Design review of a minibinder against a MarR family protein

The target is a MarR family protein from Methanobacteriaceae.

Target sequence: MRITLIKEQTAEELIGEMENTYGSLEKLEKKAKITNNRLFYSDLEAWKYYLKHLDESIKETHTVVTNKIALSEFDINILNTIKTKNPESISELSRLLDKNTCTVLAKVKKLSENGFIELKDGKKNRKIPIVSFDEITIAI

Starting minibinder, 66 residues: MKVTYPELPSDRQALVLFEDEKGAPGFVEVEQDKDGTYFVDSRLPESTPEPKDTAIDLFKEMRAAQ

In silico complex, binder last:
Amino acid sequence: MRITLIKEQTAEELIGEMENTYGSLEKLEKKAKITNNRLFYSDLEAWKYYLKHLDESIKETHTVVTNKIALSEFDINILNTIKTKNPESISELSRLLDKNTCTVLAKVKKLSENGFIELKDGKKNRKIPIVSFDEITIAI
Amino acid sequence: MKVTYPELPSDRQALVLFEDEKGAPGFVEVEQDKDGTYFVDSRLPESTPEPKDTAIDLFKEMRAAQ
Repeated sequence: MRITLIKEQTAEELIGEMENTYGSLEKLEKKAKITNNRLFYSDLEAWKYYLKHLDESIKETHTVVTNKIALSEFDINILNTIKTKNPESISELSRLLDKNTCTVLAKVKKLSENGFIELKDGKKNRKIPIVSFDEITIAI
Repeated sequence: MKVTYPELPSDRQALVLFEDEKGAPGFVEVEQDKDGTYFVDSRLPESTPEPKDTAIDLFKEMRAAQ
């Protein structure tokens, strides 16, 4: 089974994410040289390319290929609620779902481990769940 | 699509760097966890076909050659 998450980005959105992640082209170039990390070089070349091609778009994908992972109805409800309601904490997400916070947290952690949810730090040790993908596809 | 650099950063990871016909850079990164699940992350220029199967096959070939 293949579960694919898809995010369409404009060149401007990609550049904005690069700026947020690295600060500047110069900082990314230094980081690539110091680490000799090929992904940093790929990010650097993408940043340079899309600065010159602002009318183009990029598709980012995350695919899980397995027979062990399944998305339940509850998992889909969690993902949809995060995407559409933008809760600022797991407690808020749990209230939106009308579910126990411990139950929701366990599911969110599992979804995060498989790359379906990003957890960002908020104020007062809160975790903010993020679903950045626009589309999910399942191929049997 | 032009593959510019296949690589094995570790014994469970493969990285394929490529450019589309316009020179737009993309990548596919494959990681296999201990349970045999494949995680495939990619950045695809807008005209790129889905190269996930190609990257998994390349990962398997590169592993067999080592």

Every structure and every shift in binding described here is a prediction, not a measurement.

The first mutant carries A24I, which on this prediction would bind more weakly than its parent, the starting design. In the binder's third strand, alanine and isoleucine both rest against target Y49. With the larger residue, however, binder P25 loses its own contact with Y49, and binder L15 comes away from target R38 and L39. The branched side chain may be too bulky for this close fit, and the change is dropped.

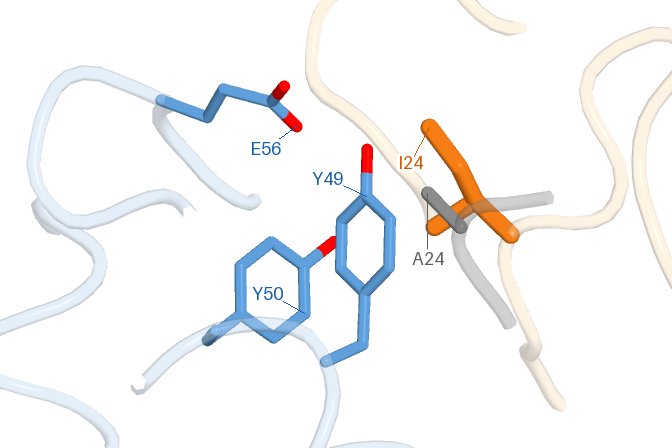
A24I beside target Y49, Y50 and E56, with the old side chain in gray, the new one in orange and target residues in blue. These views use one predicted model apiece and draw its polar contacts as dashes; the description keeps to bonds found in a majority of the models.

The binder carrying Y38N is predicted to match the parent in binding the target. This position in the fourth strand pairs with target V65 through a backbone hydrogen bond, and asparagine preserves both that bond and the packing against V65. The aromatic ring therefore seems to add little. With nothing gained, the parent keeps Y38.

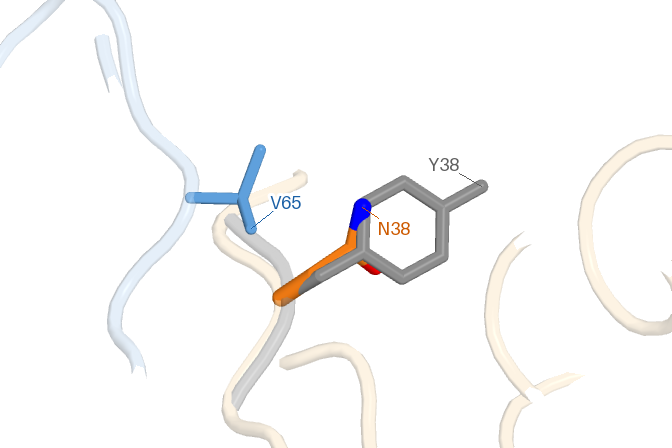
Y38N next to target V65.

Incorporating D53Q is expected to leave affinity about where it is. The aspartate, in the binder's helix, forms a salt bridge with target R2, whereas the neutral glutamine finds no lasting partner on the target. The ion pair may be worth little, as is common where water competes for both charges. D53 stays.

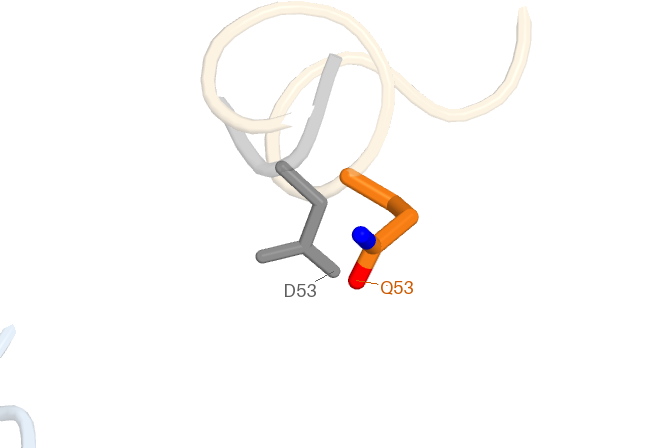
D53Q, with the old binder laid onto the new pose and no target residue near enough to draw.

The modelled outcome of L17F is a complex about as stable as the parent's. Leucine in the second strand only grazes target R38 and S42, while phenylalanine lies against both and reaches target L39 too. At the same time, binder Y5 and L15 lose their packing on target R38. The ring may simply trade one set of contacts for another, and it is not adopted.

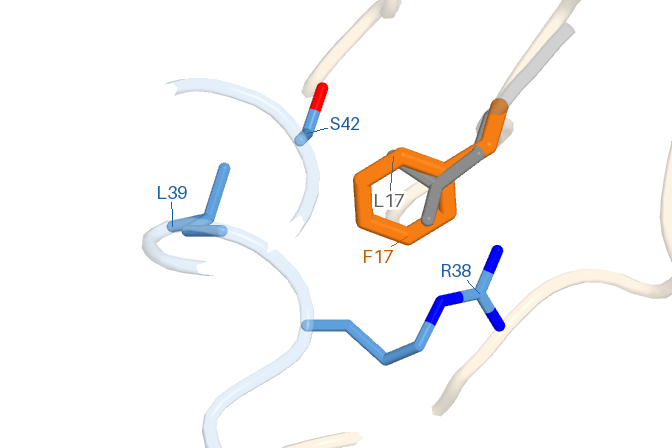
L17F among target R38, L39 and S42.

For F27A, computed affinity shows no real departure from the parent. Removing the ring from this third-strand position gives up the packing on target L39 and leaves an alanine that only brushes target S42. Binder L15 still covers L39, which may be why the loss is tolerated. The parent retains F27.

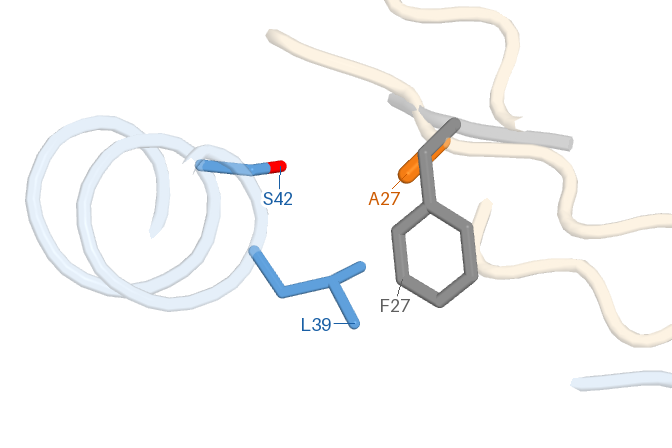
F27A near target L39 and S42.

The T37Q mutant is expected to bind on par with the parent. Threonine in the fourth strand sits against target T66, and the longer glutamine keeps that contact while adding a hydrogen bond to the same residue. An amide must give up bonds to water to make such a bond, so the net benefit may be small. The change is set aside.

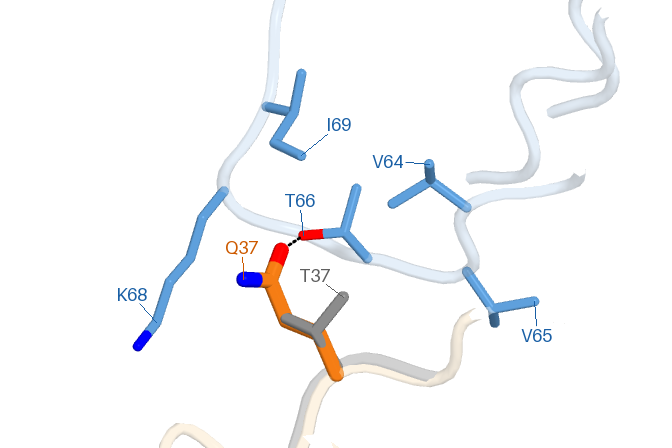
T37Q with target V64, V65, T66, K68 and I69.

By prediction, E46K would make binding essentially no different. The loop glutamate touches target E56 and hydrogen-bonds to target S57. Lysine keeps the backbone pairing with S57 and packs against it, loses the other hydrogen bonds, and forms a salt bridge with target E8. Binder R43 meanwhile loses its salt bridge to target E60. Gains and losses plausibly cancel, and E46 remains.

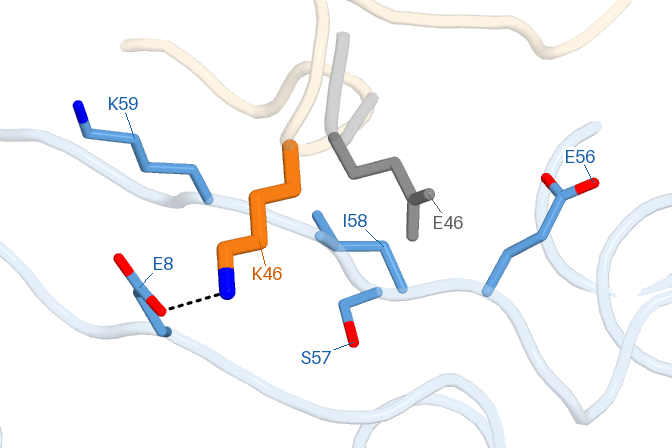
E46K amid target E8, E56, S57, I58 and K59.

With D41L, the binder is predicted to underperform the parent. The fourth-strand aspartate both touches target H62 and hydrogen-bonds to it, but leucine can only touch it. The salt bridge from binder R43 to target E60 also goes, although it does so in tolerated mutants as well. The missing bond to the histidine is thus the likelier cause, and D41 is kept.

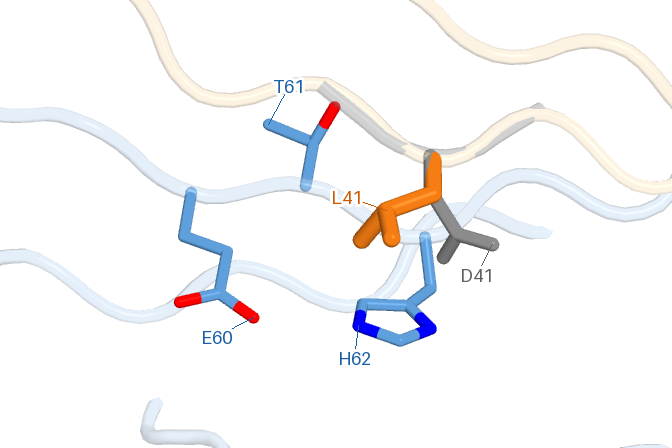
D41L alongside target E60, T61 and H62.

Incorporating V40N is predicted to reduce affinity. Both residues make the same backbone hydrogen bond from the fourth strand to target T63, so the direct contact does not explain the decline. Valine favors a β-strand conformation much more than asparagine does, and the change may loosen the strand that pairs with the target. V40 stays in place.

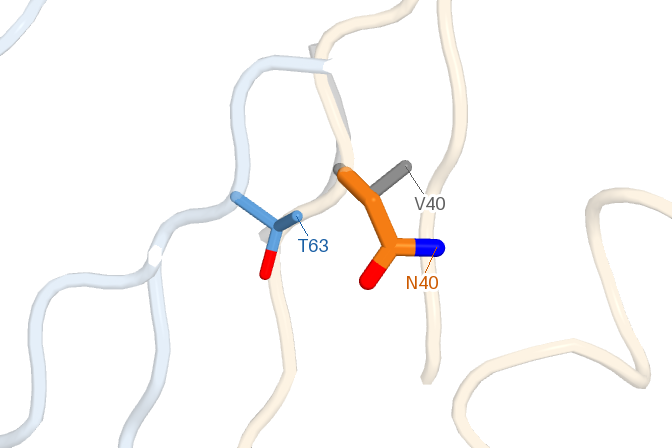
V40N opposite target T63.

Y38R leaves the computed stability of the complex about unchanged. Arginine at this binder position holds the backbone hydrogen bond to target V65 but no longer packs against that residue. Taken with Y38N, this suggests that the position contributes mainly through its main chain and accepts quite different side chains. The starting design is still the parent.

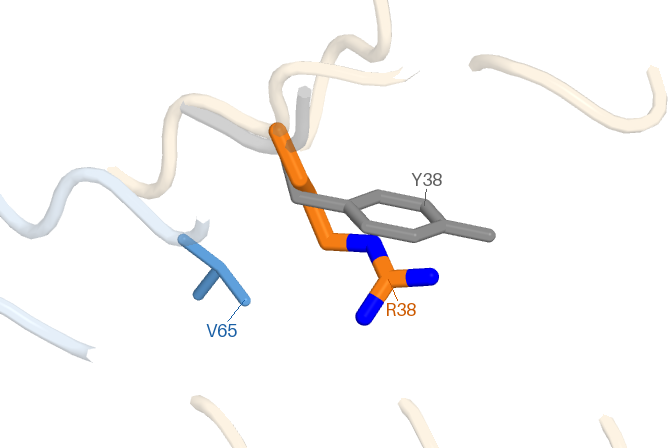
Y38R next to target V65.

For K52I, predicted affinity is an improvement over the parent. From the binder's helix, both lysine and isoleucine lie against target T63. Isoleucine offers a compact, nonpolar surface to the threonine's methyl group and brings no charge near target R2, either of which could help. That is an inference, since the contact partner is the same. K52I is carried forward, and this mutant becomes the parent.

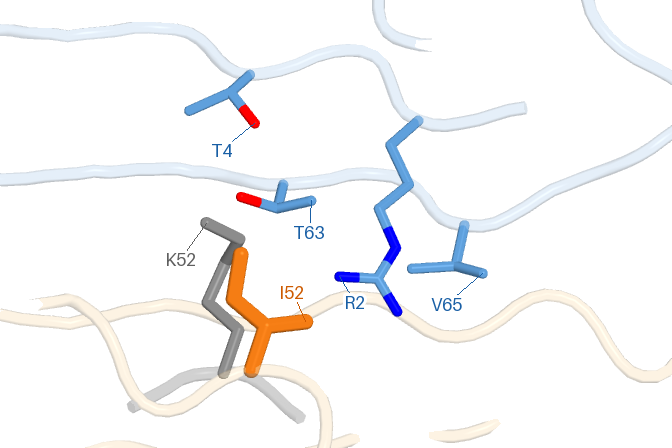
K52I with target R2, T4, T63 and V65.

The K22V mutant is expected to show binding level with that of the new parent. There, the loop lysine forms a salt bridge with target E56, while valine makes only glancing contact with target Y49. As with D53Q, an ion pair is removed at no evident cost. The change is not taken up.

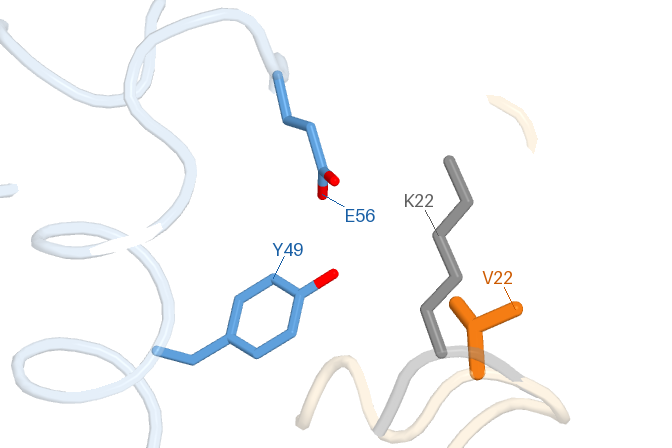
K22V near target Y49 and E56.

On this prediction, Y5W would make little difference to binding. Tyrosine in the first strand leans on target R38, but tryptophan has no consistent contact with the target. Binder E7 also stops packing on R38, while binder P6 starts to, perhaps making up the difference. Y5 is retained.

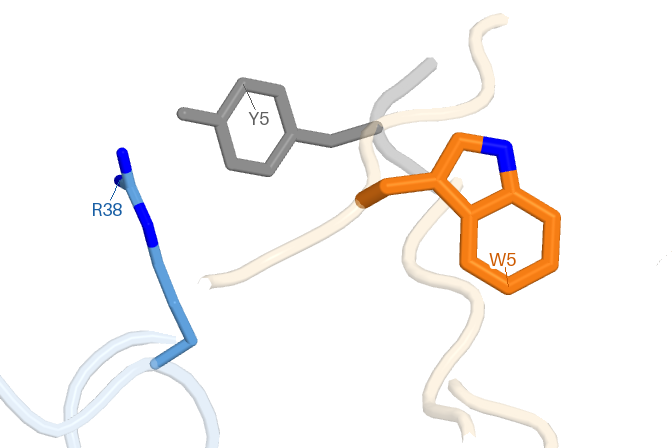
Y5W near target R38.

The binder carrying S47Y outperforms the parent in modelled binding. Serine in this loop makes no sustained contact with the target, whereas tyrosine reaches across to target T4, I6 and K59. Its broad ring suits the methyl groups and aliphatic stretches on that face of the target's strands. The added packing probably outweighs the loss of the backbone hydrogen bond between binder E46 and target S57. The parent is now K52I+S47Y.

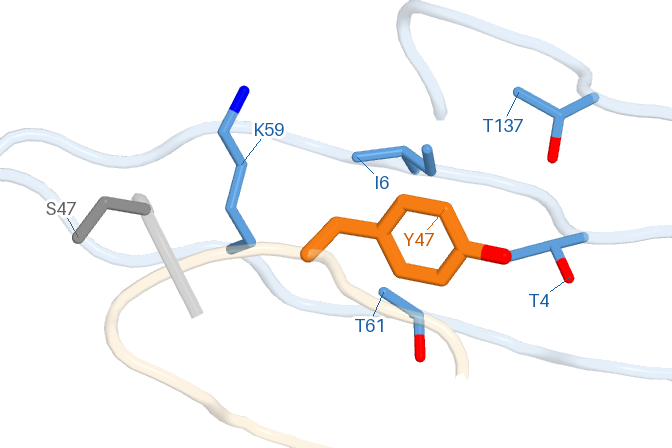
S47Y with target T4, I6, K59, T61 and T137, the old binder laid onto the new pose.

Incorporating S42Y is predicted to reduce affinity sharply. Binder S42, in the fourth strand, pairs with the backbone of target T61 and makes a further hydrogen bond to that residue. Tyrosine keeps the backbone pairing but replaces the other bond with packing, and binder Y47 loses touch with target K59. The large ring probably both removes a well-placed hydroxyl and crowds its surroundings. The change is dropped.

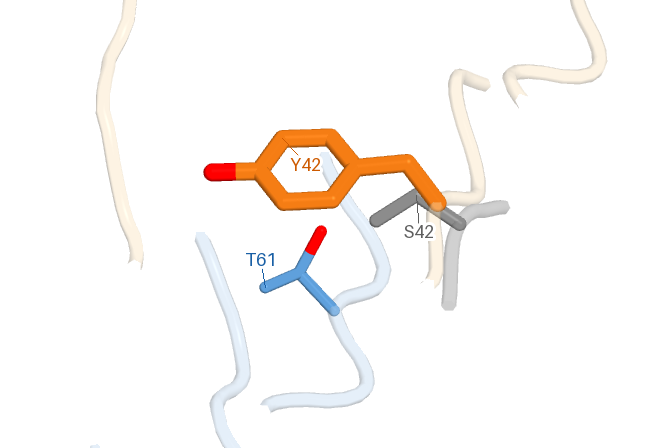
S42Y against target T61.

The predicted outcome of P9I is a more stable complex. Neither residue at this first-strand position keeps any regular contact with the target, so the interface does not account for the gain. Proline lacks a backbone amide hydrogen and fits poorly in most strands, while isoleucine favors them, so the change may steady the binder's own fold. P9I is kept.

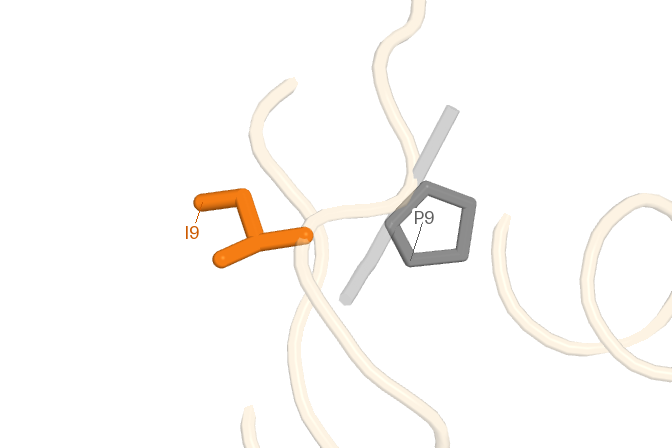
P9I, with no target residue close enough to draw.

The best design overall is P9I+S47Y+K52I, which is predicted to bind far better than the starting design and has a confidently modelled interface.

Final sequence: MKVTYPELISDRQALVLFEDEKGAPGFVEVEQDKDGTYFVDSRLPEYTPEPIDTAIDLFKEMRAAQ

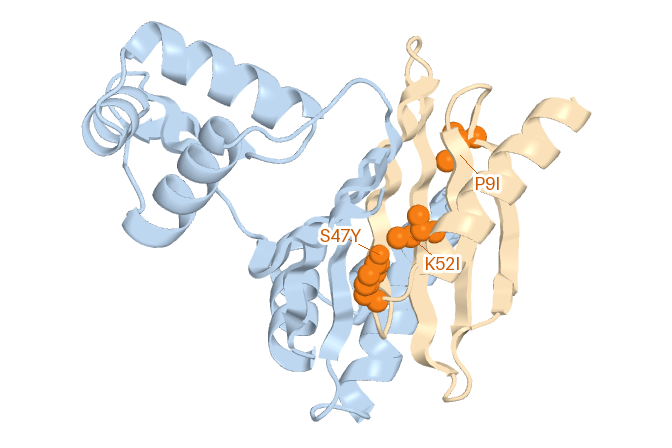
The whole final complex, with the target in pale blue, the binder in pale orange and the side chains that differ from the start as orange spheres.

For this target, the predictions favor a binder whose fourth strand pairs along the target's own, with binder positions 38, 40, 42 and 44 bonded to the backbones of target V65, T63, T61 and K59. Within that strand they favor a strand-forming valine at 40, an aspartate at 41 to hydrogen-bond with target H62, and a small hydroxyl side chain at 42 for target T61. Position 38 is permissive. Beside the strand, they favor an aromatic residue at binder 47 over target T4, I6, K59 and T61, and a branched nonpolar one at 52 against target T63. Isoleucine is preferred to proline at binder 9, possibly for the sake of the fold.

In the final model, binder R43 also forms a salt bridge with target D43 and binder F39 rests on target V64 and N114, though no mutant tests either. Binder Y5, L15, A24, P25 and F27 cover the target's helical surface from R38 to Y49, where none of the larger side chains tried improves predicted binding. Adding or removing outlying salt bridges and hydrogen bonds likewise makes little computed difference. The predictions argue against a bulky isoleucine at binder 24, asparagine at 40, a nonpolar leucine at 41 and, most strongly, a large ring at 42.